Fitting a nanobody to cytochrome c6

The target, cytochrome c6 from Methylotuvimicrobium, offers a patch of helices and loops where hydrophobic side chains mix with amides, lysines and exposed backbone. A binder must cover the greasy parts without stranding polar groups away from water. All structures and binding effects here are computed predictions, not laboratory measurements.

Target: MSKSLKIALFSALSLTAVGVAQANDVFNKNCVACHAGGKNVMNPDKTLSSESLEKNGVNSLDAIKKLVSEGKSPMPGFASTLSKEEIESVSAYVLEQAKKGW

Starting nanobody: QVQLVESGGGLVQAGGSLRLSCAASGFTLSNSVVHWYRQAPGKEREWVAAINVPNGFTHYADSVKGRFTISRDNAKNTVYLQMNSLKPEDTAVYYCNVLRLLGASIVDDYWGQGTQVTVSA

The two are predicted to dock like this:
């Protein structure tokens, strides 16, 4: 019966782990100057960590979407420069990154 | 190997102007955010301005808006802080900070040694 070699194919699935590029173009273009690594250069006490988001009552998708849309001084609002889909995408990204620890 | 060299500080009278430079060597600024910070005697270091080098977007602390302009020269691998209408309150050591990024993650965090700016009345 089959002398077919069981070629042990090592899947090169490791390529998906190269770098921490959870790419989000909206974040990388519009947010990263102040929020790289989940920090907040303008208000260092209000970071994007899970702990900070919970403390400040912005730990849900809807809360972050509202904050990104309307802004809260000194953070500008983005409703006039980003589409609703872009705001939803970046808001979900922030929550996901907060859960991972940035 | 990696160096950030600030320059352009000095003594200037109130109302005057200075341009600070932050020249990077040993890496390119192409995927970086560059910040200027300052620290006055007896005070905590405070953030002044930022530029996202890939797209040129800039941000400023309220205390310097309208007076300071951060800019980049990609060919010279250098970021500038043009400081106009200087006030005695702007007296500080100014530091360049470069965050090299991979996506939104900080992979390197470099600081220069600082350049003194002194604004006399």
């Amino acid at each position: 019966m089959s002398k077919s070699l069981k070629i042990a194919l090592f899947s090169a699935l490791s390529l998906t782990a190269v770098g921490v590029a959870q790419a989000n173009d909206v974040f990388n273009k519009n947010c990263v100057a102040c929020h790289a690594g989940g920090k907040n250069v303008m208000n260092p006490d209000k970071t994007l960590s899970s702990e900070s988001l919970e403390k400040n009552g912005v730990n849900s998708l809807d809360a972050i979407k509202k904050l990104v849309s309307e802004g809260k001084s000194p953070m500008p609002g983005f409703a006039s420069t980003l589409s609703k889909e872009e705001i939803e995408s970046v808001s979900a990204y922030v929550l996901e990154q907060a859960k991972k620890g940035w | 190997q990696v160096q950030l060299v600030e320059s352009g500080g000095g003594l200037v009278q109130a109302g005057g102007s200075l341009r600070l430079s932050c020249a990077a060597s040993g890496f390119t600024l192409s995927n970086s955010v560059v910040h200027w910070y300052r620290q006055a005697p007896g005070k905590e270091r405070e953030w002044v301005a930022a530029i996202n080098v890939p797209n040129g977007f800039t941000h400023y602390a309220d205390s310097v808006k309208g007076r300071f302009t951060i800019s980049r020269d990609n060919a010279k691998n250098t970021v500038y802080l043009q400081m106009n209408s200087l006030k005695p309150e702007d007296t500080a050591v100014y530091y360049c900070n470069v965050l090299r990024l991979l996506g939104a993650s900080i992979v390197d965090d470099y600081w220069g040694q600082g350049t003194q700016v002194t604004v006399s009345a």

Numbering is sequential along each chain, not by an antibody scheme. Mutations are always in the binder, and their contact partners are in the target. The template is the best design so far, initially the starting nanobody.

Problem: In CDR2, N52 hydrogen-bonds to the target's N28 backbone. In CDR3, A104 packs against target F27 and bonds backbone to backbone with G37, while S105 has no steady partner. Which is predicted to bind more tightly, the N52Y, A104G, S105N design or the template?

Solution: The template, by far. The design has no reliable pose, so the contacts cannot explain the loss.

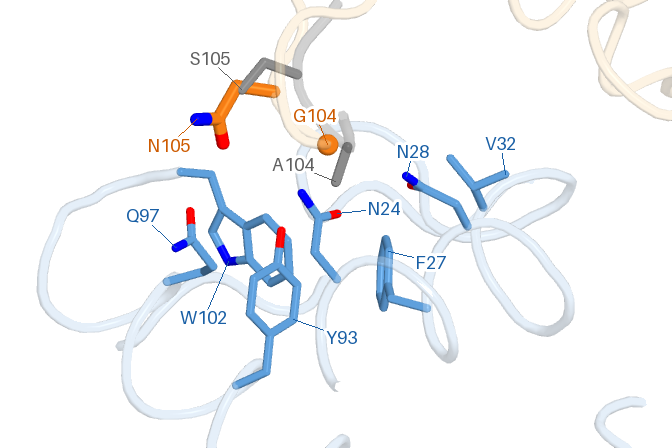
A104G and S105N near target F27, Y93 and Q97, with old side chains gray, new ones orange and target residues blue. Here and below, any dashes link polar atoms that lie close in one sampled model; some don't hold up in repeat predictions, and the text doesn't count them.

Problem: F57 in CDR2 rests against target K29. Is attachment predicted to improve after F57Y?

Solution: No, it is about as before. Tyrosine only grazes K29 and N30, while binder H59 gains contact with target A33. The hydroxyl apparently adds little.

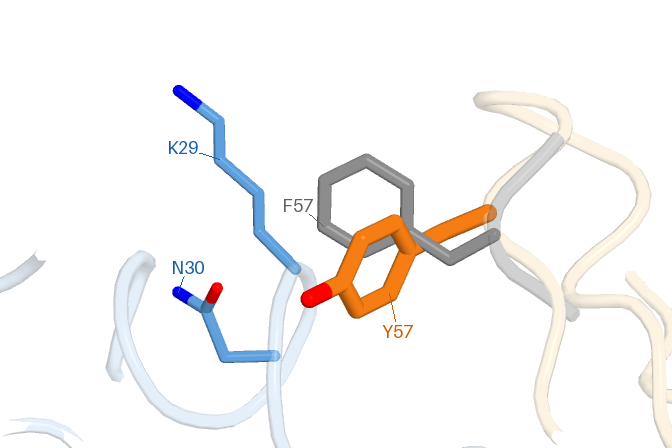
F57Y beside target K29 and N30.

Problem: N52 bonds to the target's N28 backbone, while CDR3's L102 and S105 lack steady contacts. Do N52L, L102R and S105L reduce predicted affinity?

Solution: Yes, greatly, and no dependable pose emerges. Leucine cannot make asparagine's hydrogen bond, but the cause is not isolated.

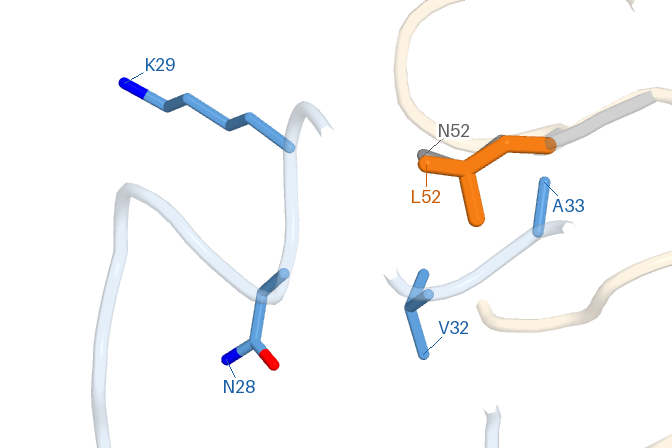
N52L, overlaid on the template's pose, near target N28, K29 and V32.

Problem: S105 has no steady partner. Which has the tighter predicted binding, S105V or the template?

Solution: Neither; they look equivalent. Valine finds no partner either, which probably explains the tie.

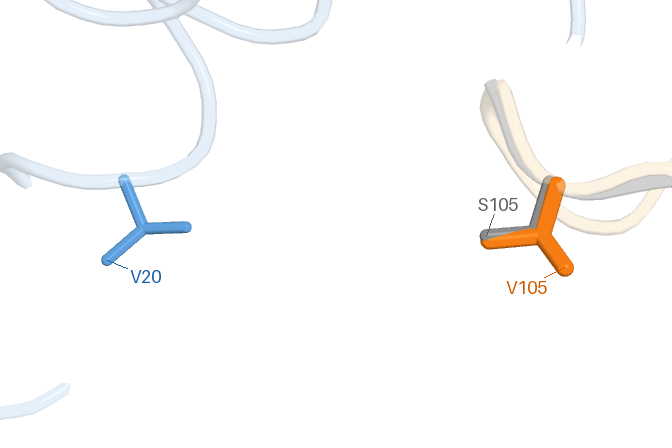
S105V near target V20.

Problem: N55 in CDR2 bonds to the target's K29 backbone, F57 packs against K29, and G103 in CDR3 brushes N28 and V32. Should we expect better attachment after N55Y, F57Y and G103R?

Solution: No, predicted attachment is weaker. Y55 trades the hydrogen bond for packing on target N28 and K29, Y57 stays on K29, and R103 merely skims N28. Since F57Y alone is neutral, suspicion falls on the other mutations.

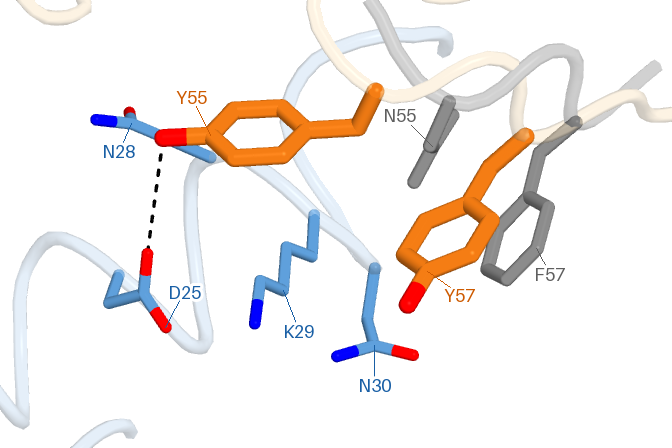
N55Y and F57Y near target N28, K29 and N30.

Problem: N52 bonds to target N28, A104 contacts F27 and G37, and S105 has no steady partner. Do N52L, A104Y and S105Y lower predicted affinity?

Solution: Yes, sharply, with no trustworthy pose. Tyrosine may crowd the space alanine fills, though any of the mutations could contribute.

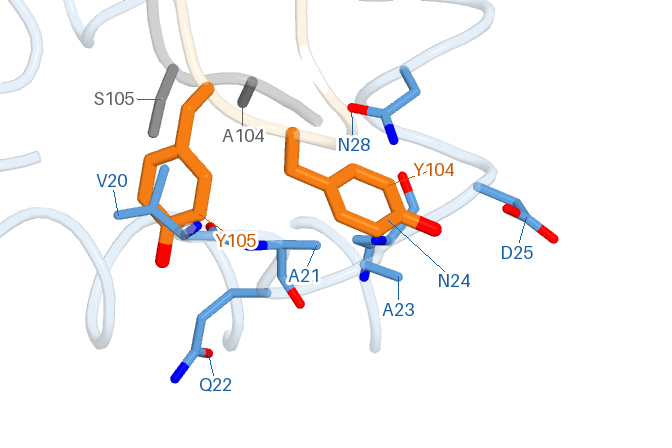
A104Y and S105Y, overlaid on the template's pose, near target A23, N24 and N28.

Problem: A50 in CDR2 grazes target A33, G103 brushes N28 and V32, and A104 contacts F27 and G37. Does the model favor A50P, G103T and A104F, or the template?

Solution: The template, strongly. The design finds no reliable placement. Added bulk in CDR3 or proline's constrained backbone could be responsible.

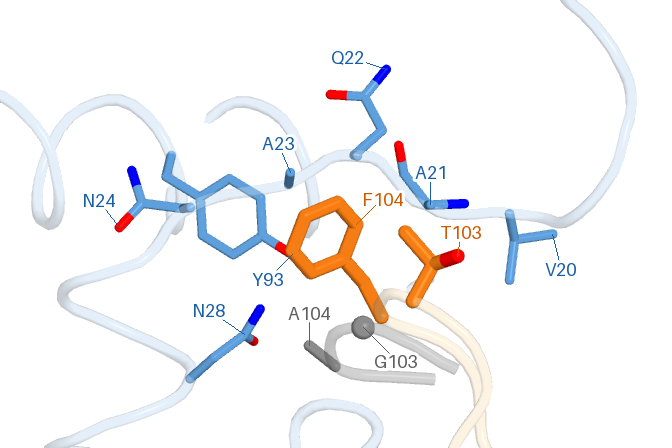
A104F and G103T, overlaid on the template's pose, near target N24, N28 and Y93.

Problem: In CDR2, N52 bonds to target N28, F57 lies against K29, and H59 against C34. Is attachment predicted to improve after N52Y, F57L and H59I?

Solution: Yes, and this design becomes the template. Y52 packs against target N28 and V32, I59 covers A33 and C34, and L57 lightly touches K29, N30 and A33. Binder G103 gains a backbone hydrogen bond to N28. Broader hydrophobic cover plausibly helps, though the credit is shared.

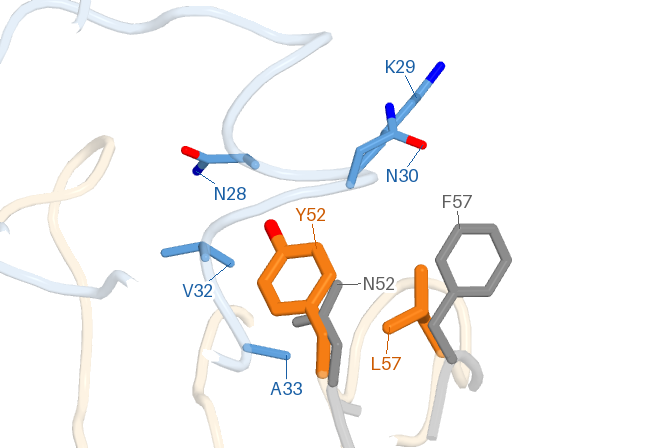
N52Y and F57L near target N28, K29, V32 and A33.

Problem: V34 in CDR1 has no steady contact. A104 now packs against target F27 and Y93 while bonding to G37, and S105 bonds to the target's W102 backbone. Do V34A, A104G and S105N reduce predicted affinity?

Solution: Yes, greatly. A34 remains without a partner, and N105 bonds to target Q97, but G104 keeps only glancing contacts. Binder A50 replaces I59 against target A33. Losing the G37 bond may be the main cost.

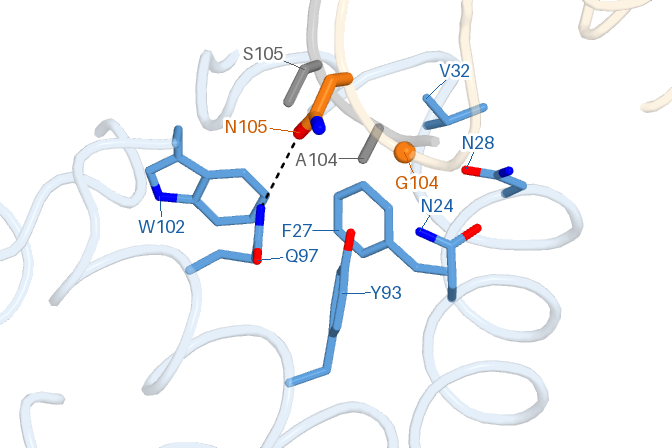
A104G and S105N near target F27, Y93, Q97 and W102.

Problem: N31 in CDR1 grazes target N28, L57 grazes K29, N30 and A33, and L102 grazes A21. Which should bind more tightly, the N31Y, L57I, L102R design or the template?

Solution: The template, by a wide predicted margin. Y31 and R102 find no steady partners, and I57 only skims target K29. Binder N55 loses its K29 bond and I59 its A33 contact, suggesting a disturbed CDR2.

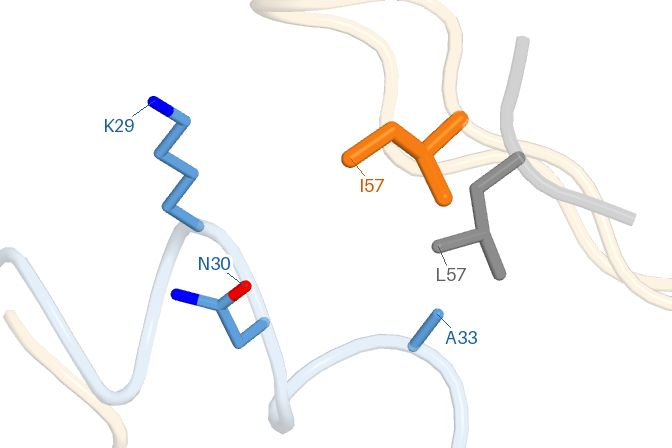
L57I near target K29, N30 and A33.

Problem: S105 bonds to the target's W102 backbone. Is attachment predicted to improve after S105N alone?

Solution: No, it weakens. Asparagine only brushes target A21, G37, Q97 and W102, and binder I59 loses A33. In this setting, a hydrogen bond seems to be lost without replacement.

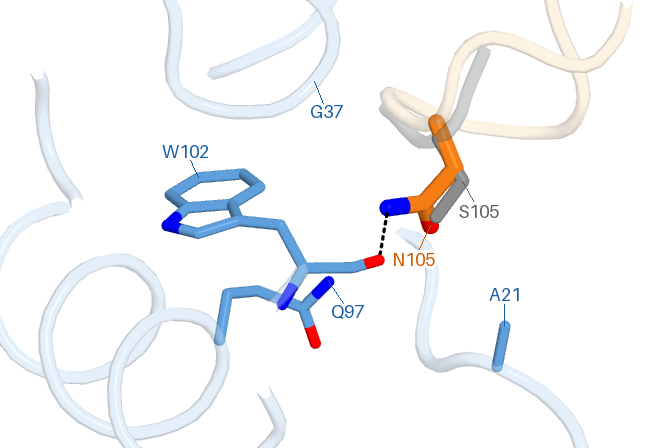
S105N near target G37, Q97 and W102.

Problem: V33 in CDR1 packs against target V32 and A33, L101 in CDR3 against V32, and A104 contacts F27, Y93 and G37. Do V33L, L101F and A104P lower predicted affinity?

Solution: Yes, severely, leaving no credible pose. Larger side chains may crowd target V32, and proline lacks a backbone NH for hydrogen bonding; these possibilities remain unseparated.

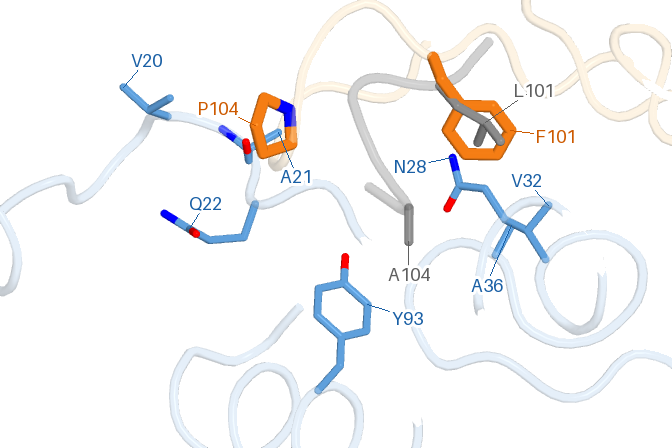
A104P and L101F, overlaid on the template's pose, near target V32, A36 and Y93.

Problem: S105 bonds to target W102. Which is predicted to hold more tightly, S105E or the template?

Solution: The template, by far. Glutamate finds no steady partner, binder I59 loses target A33, and G103 loses its N28 bond. An unpaired charge, unable to donate a hydrogen bond, may unsettle the loop.

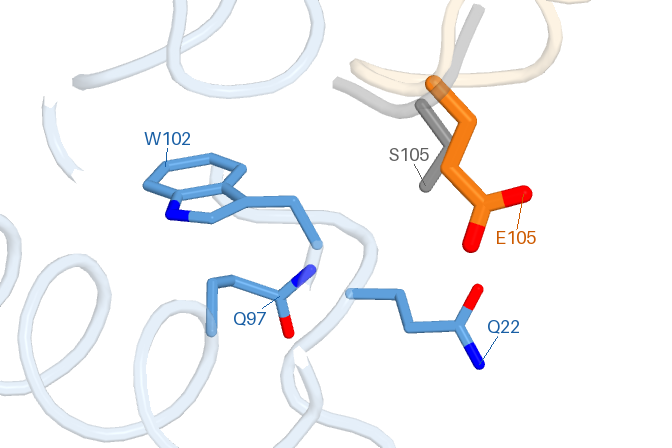
S105E near target Q22, Q97 and W102.

Problem: V34 has no steady contact, L99 in CDR3 grazes target A36, and S105 bonds to W102. Should we expect better attachment after V34A, L99E and S105N?

Solution: Yes, predicted attachment improves, and this becomes the template. E99 forms a salt bridge with target K39, N105 bonds to Q97, and A34 still has no partner. Because S105N alone hurts, the charge pair is a plausible source of the gain, though V34A may contribute.

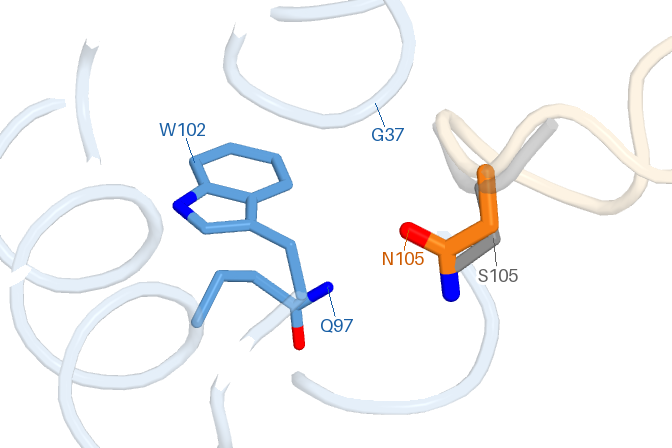
S105N near target G37, Q97 and W102.

Problem: A104 packs against target F27 and Y93 and bonds to G37. Does A104R reduce predicted affinity?

Solution: Yes, drastically, with no reliable pose. Arginine is probably too long and too polar for this aromatic niche.

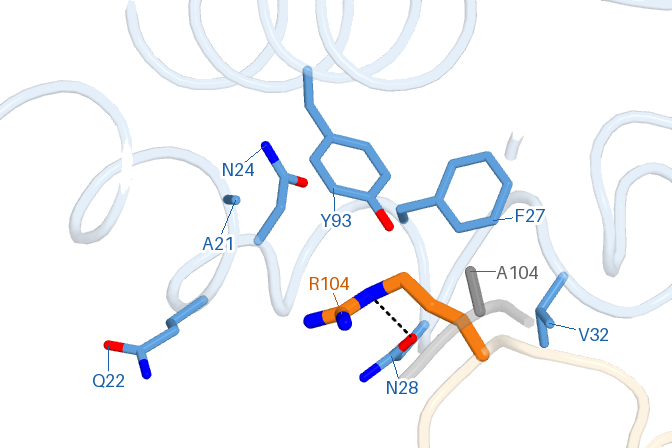
A104R near target F27, N28 and Y93.

Problem: With A104 still against target F27, Y93 and G37, which has the tighter predicted binding, A104Y or the template?

Solution: The template, by far. Again no dependable pose forms. An uncharged ring fails too, pointing to size as the obstacle.

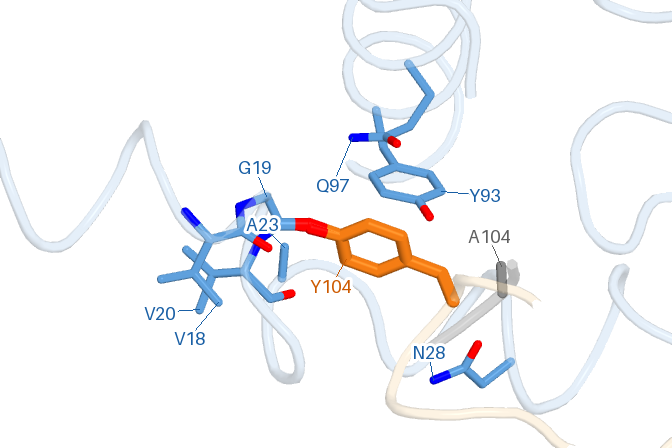
A104Y near target N28, Y93 and Q97.

Problem: N31 brushes target N28, I59 covers A33 and C34, and E99 pairs with K39. Is attachment predicted to improve after N31F, I59R and E99A?

Solution: No, it is much weaker. F31 and A99 have no steady partners, and R59 retains only target C34. Binder N105 loses Q97 and I106 loses G37. The missing salt bridge and thinner packing probably both matter.

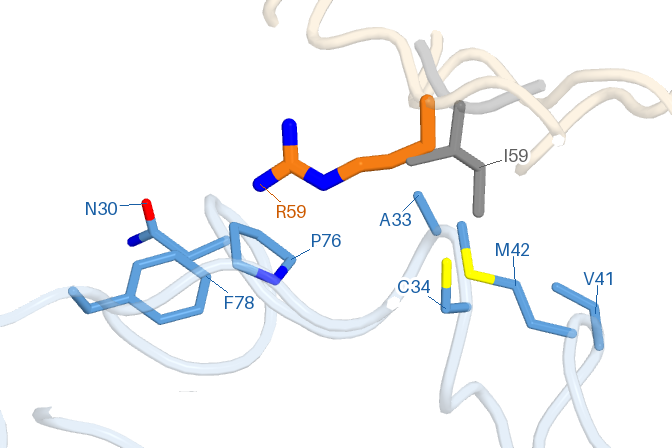
I59R near target A33, C34 and M42.

Problem: A104 packs against target F27 and Y93 and bonds to G37. Does A104G lower predicted affinity?

Solution: No, it raises it, and this becomes the template. Glycine keeps the G37 bond and adds a backbone hydrogen bond to target Y93, while binder N105 settles against W102. Dropping the methyl may let the loop approach more closely. The earlier V34A, A104G, S105N design differs only in lacking E99, so the salt bridge may steady this flexible loop.

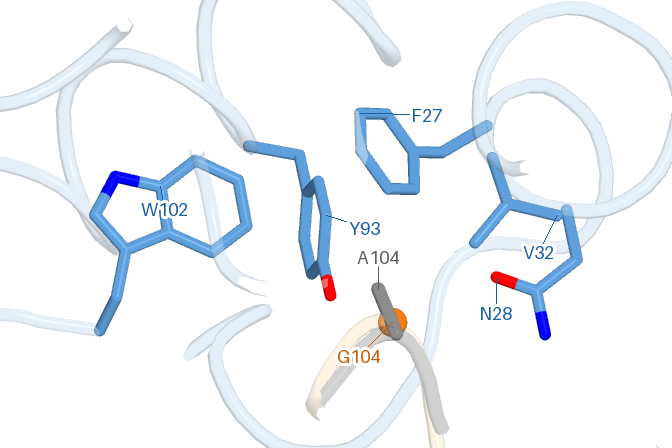
A104G near target F27, Y93 and W102.

Problem: E99 pairs with target K39, L101 packs against V32, and N105 contacts Q97 and W102. Which is predicted to bind more tightly, the E99L, L101V, N105G design or the template?

Solution: The template, by far. No credible pose remains, perhaps because several CDR3 anchors are removed or shortened together.

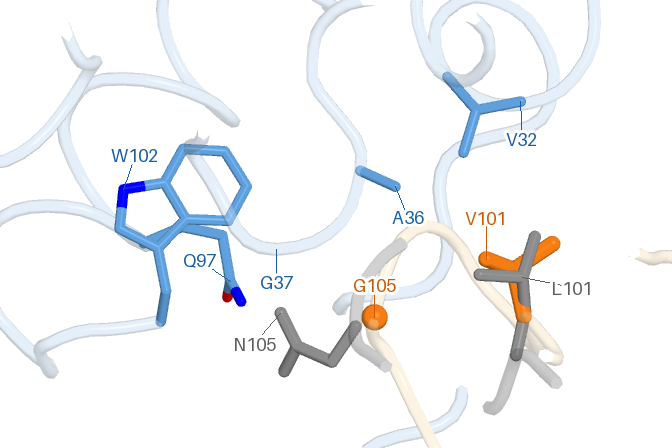
N105G and L101V, overlaid on the template's pose, near target V32, Q97 and W102.

The best design carries V34A, N52Y, F57L, H59I, L99E, A104G and S105N. Its modelled interface is confident, and it is predicted to bind far better than the start.

Final nanobody: QVQLVESGGGLVQAGGSLRLSCAASGFTLSNSVAHWYRQAPGKEREWVAAIYVPNGLTIYADSVKGRFTISRDNAKNTVYLQMNSLKPEDTAVYYCNVERLLGGNIVDDYWGQGTQVTVSA

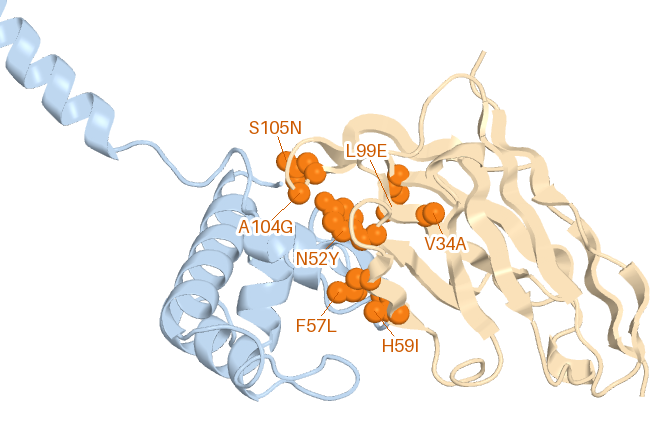
The final complex, target pale blue and binder pale orange, with side chains changed from the start as orange spheres.

The predictions favor hydrophobic cover of target V32, A33 and C34 by binder V33, A50, Y52, I59 and L101, with framework W47 on target V41 and M42 and binder I106 on target A36 and G37. They favor polar anchors too: binder E99 with target K39, N55 with the K29 backbone, and N105 with Q97. Glycines at binder positions 103 and 104 offer backbone bonds to target N28, G37 and Y93.

The predictions disfavor bulk at binder position 104 and glutamate at 105. They also favor judging mutations in context: G104 and N105 pay off here only in designs that carry E99.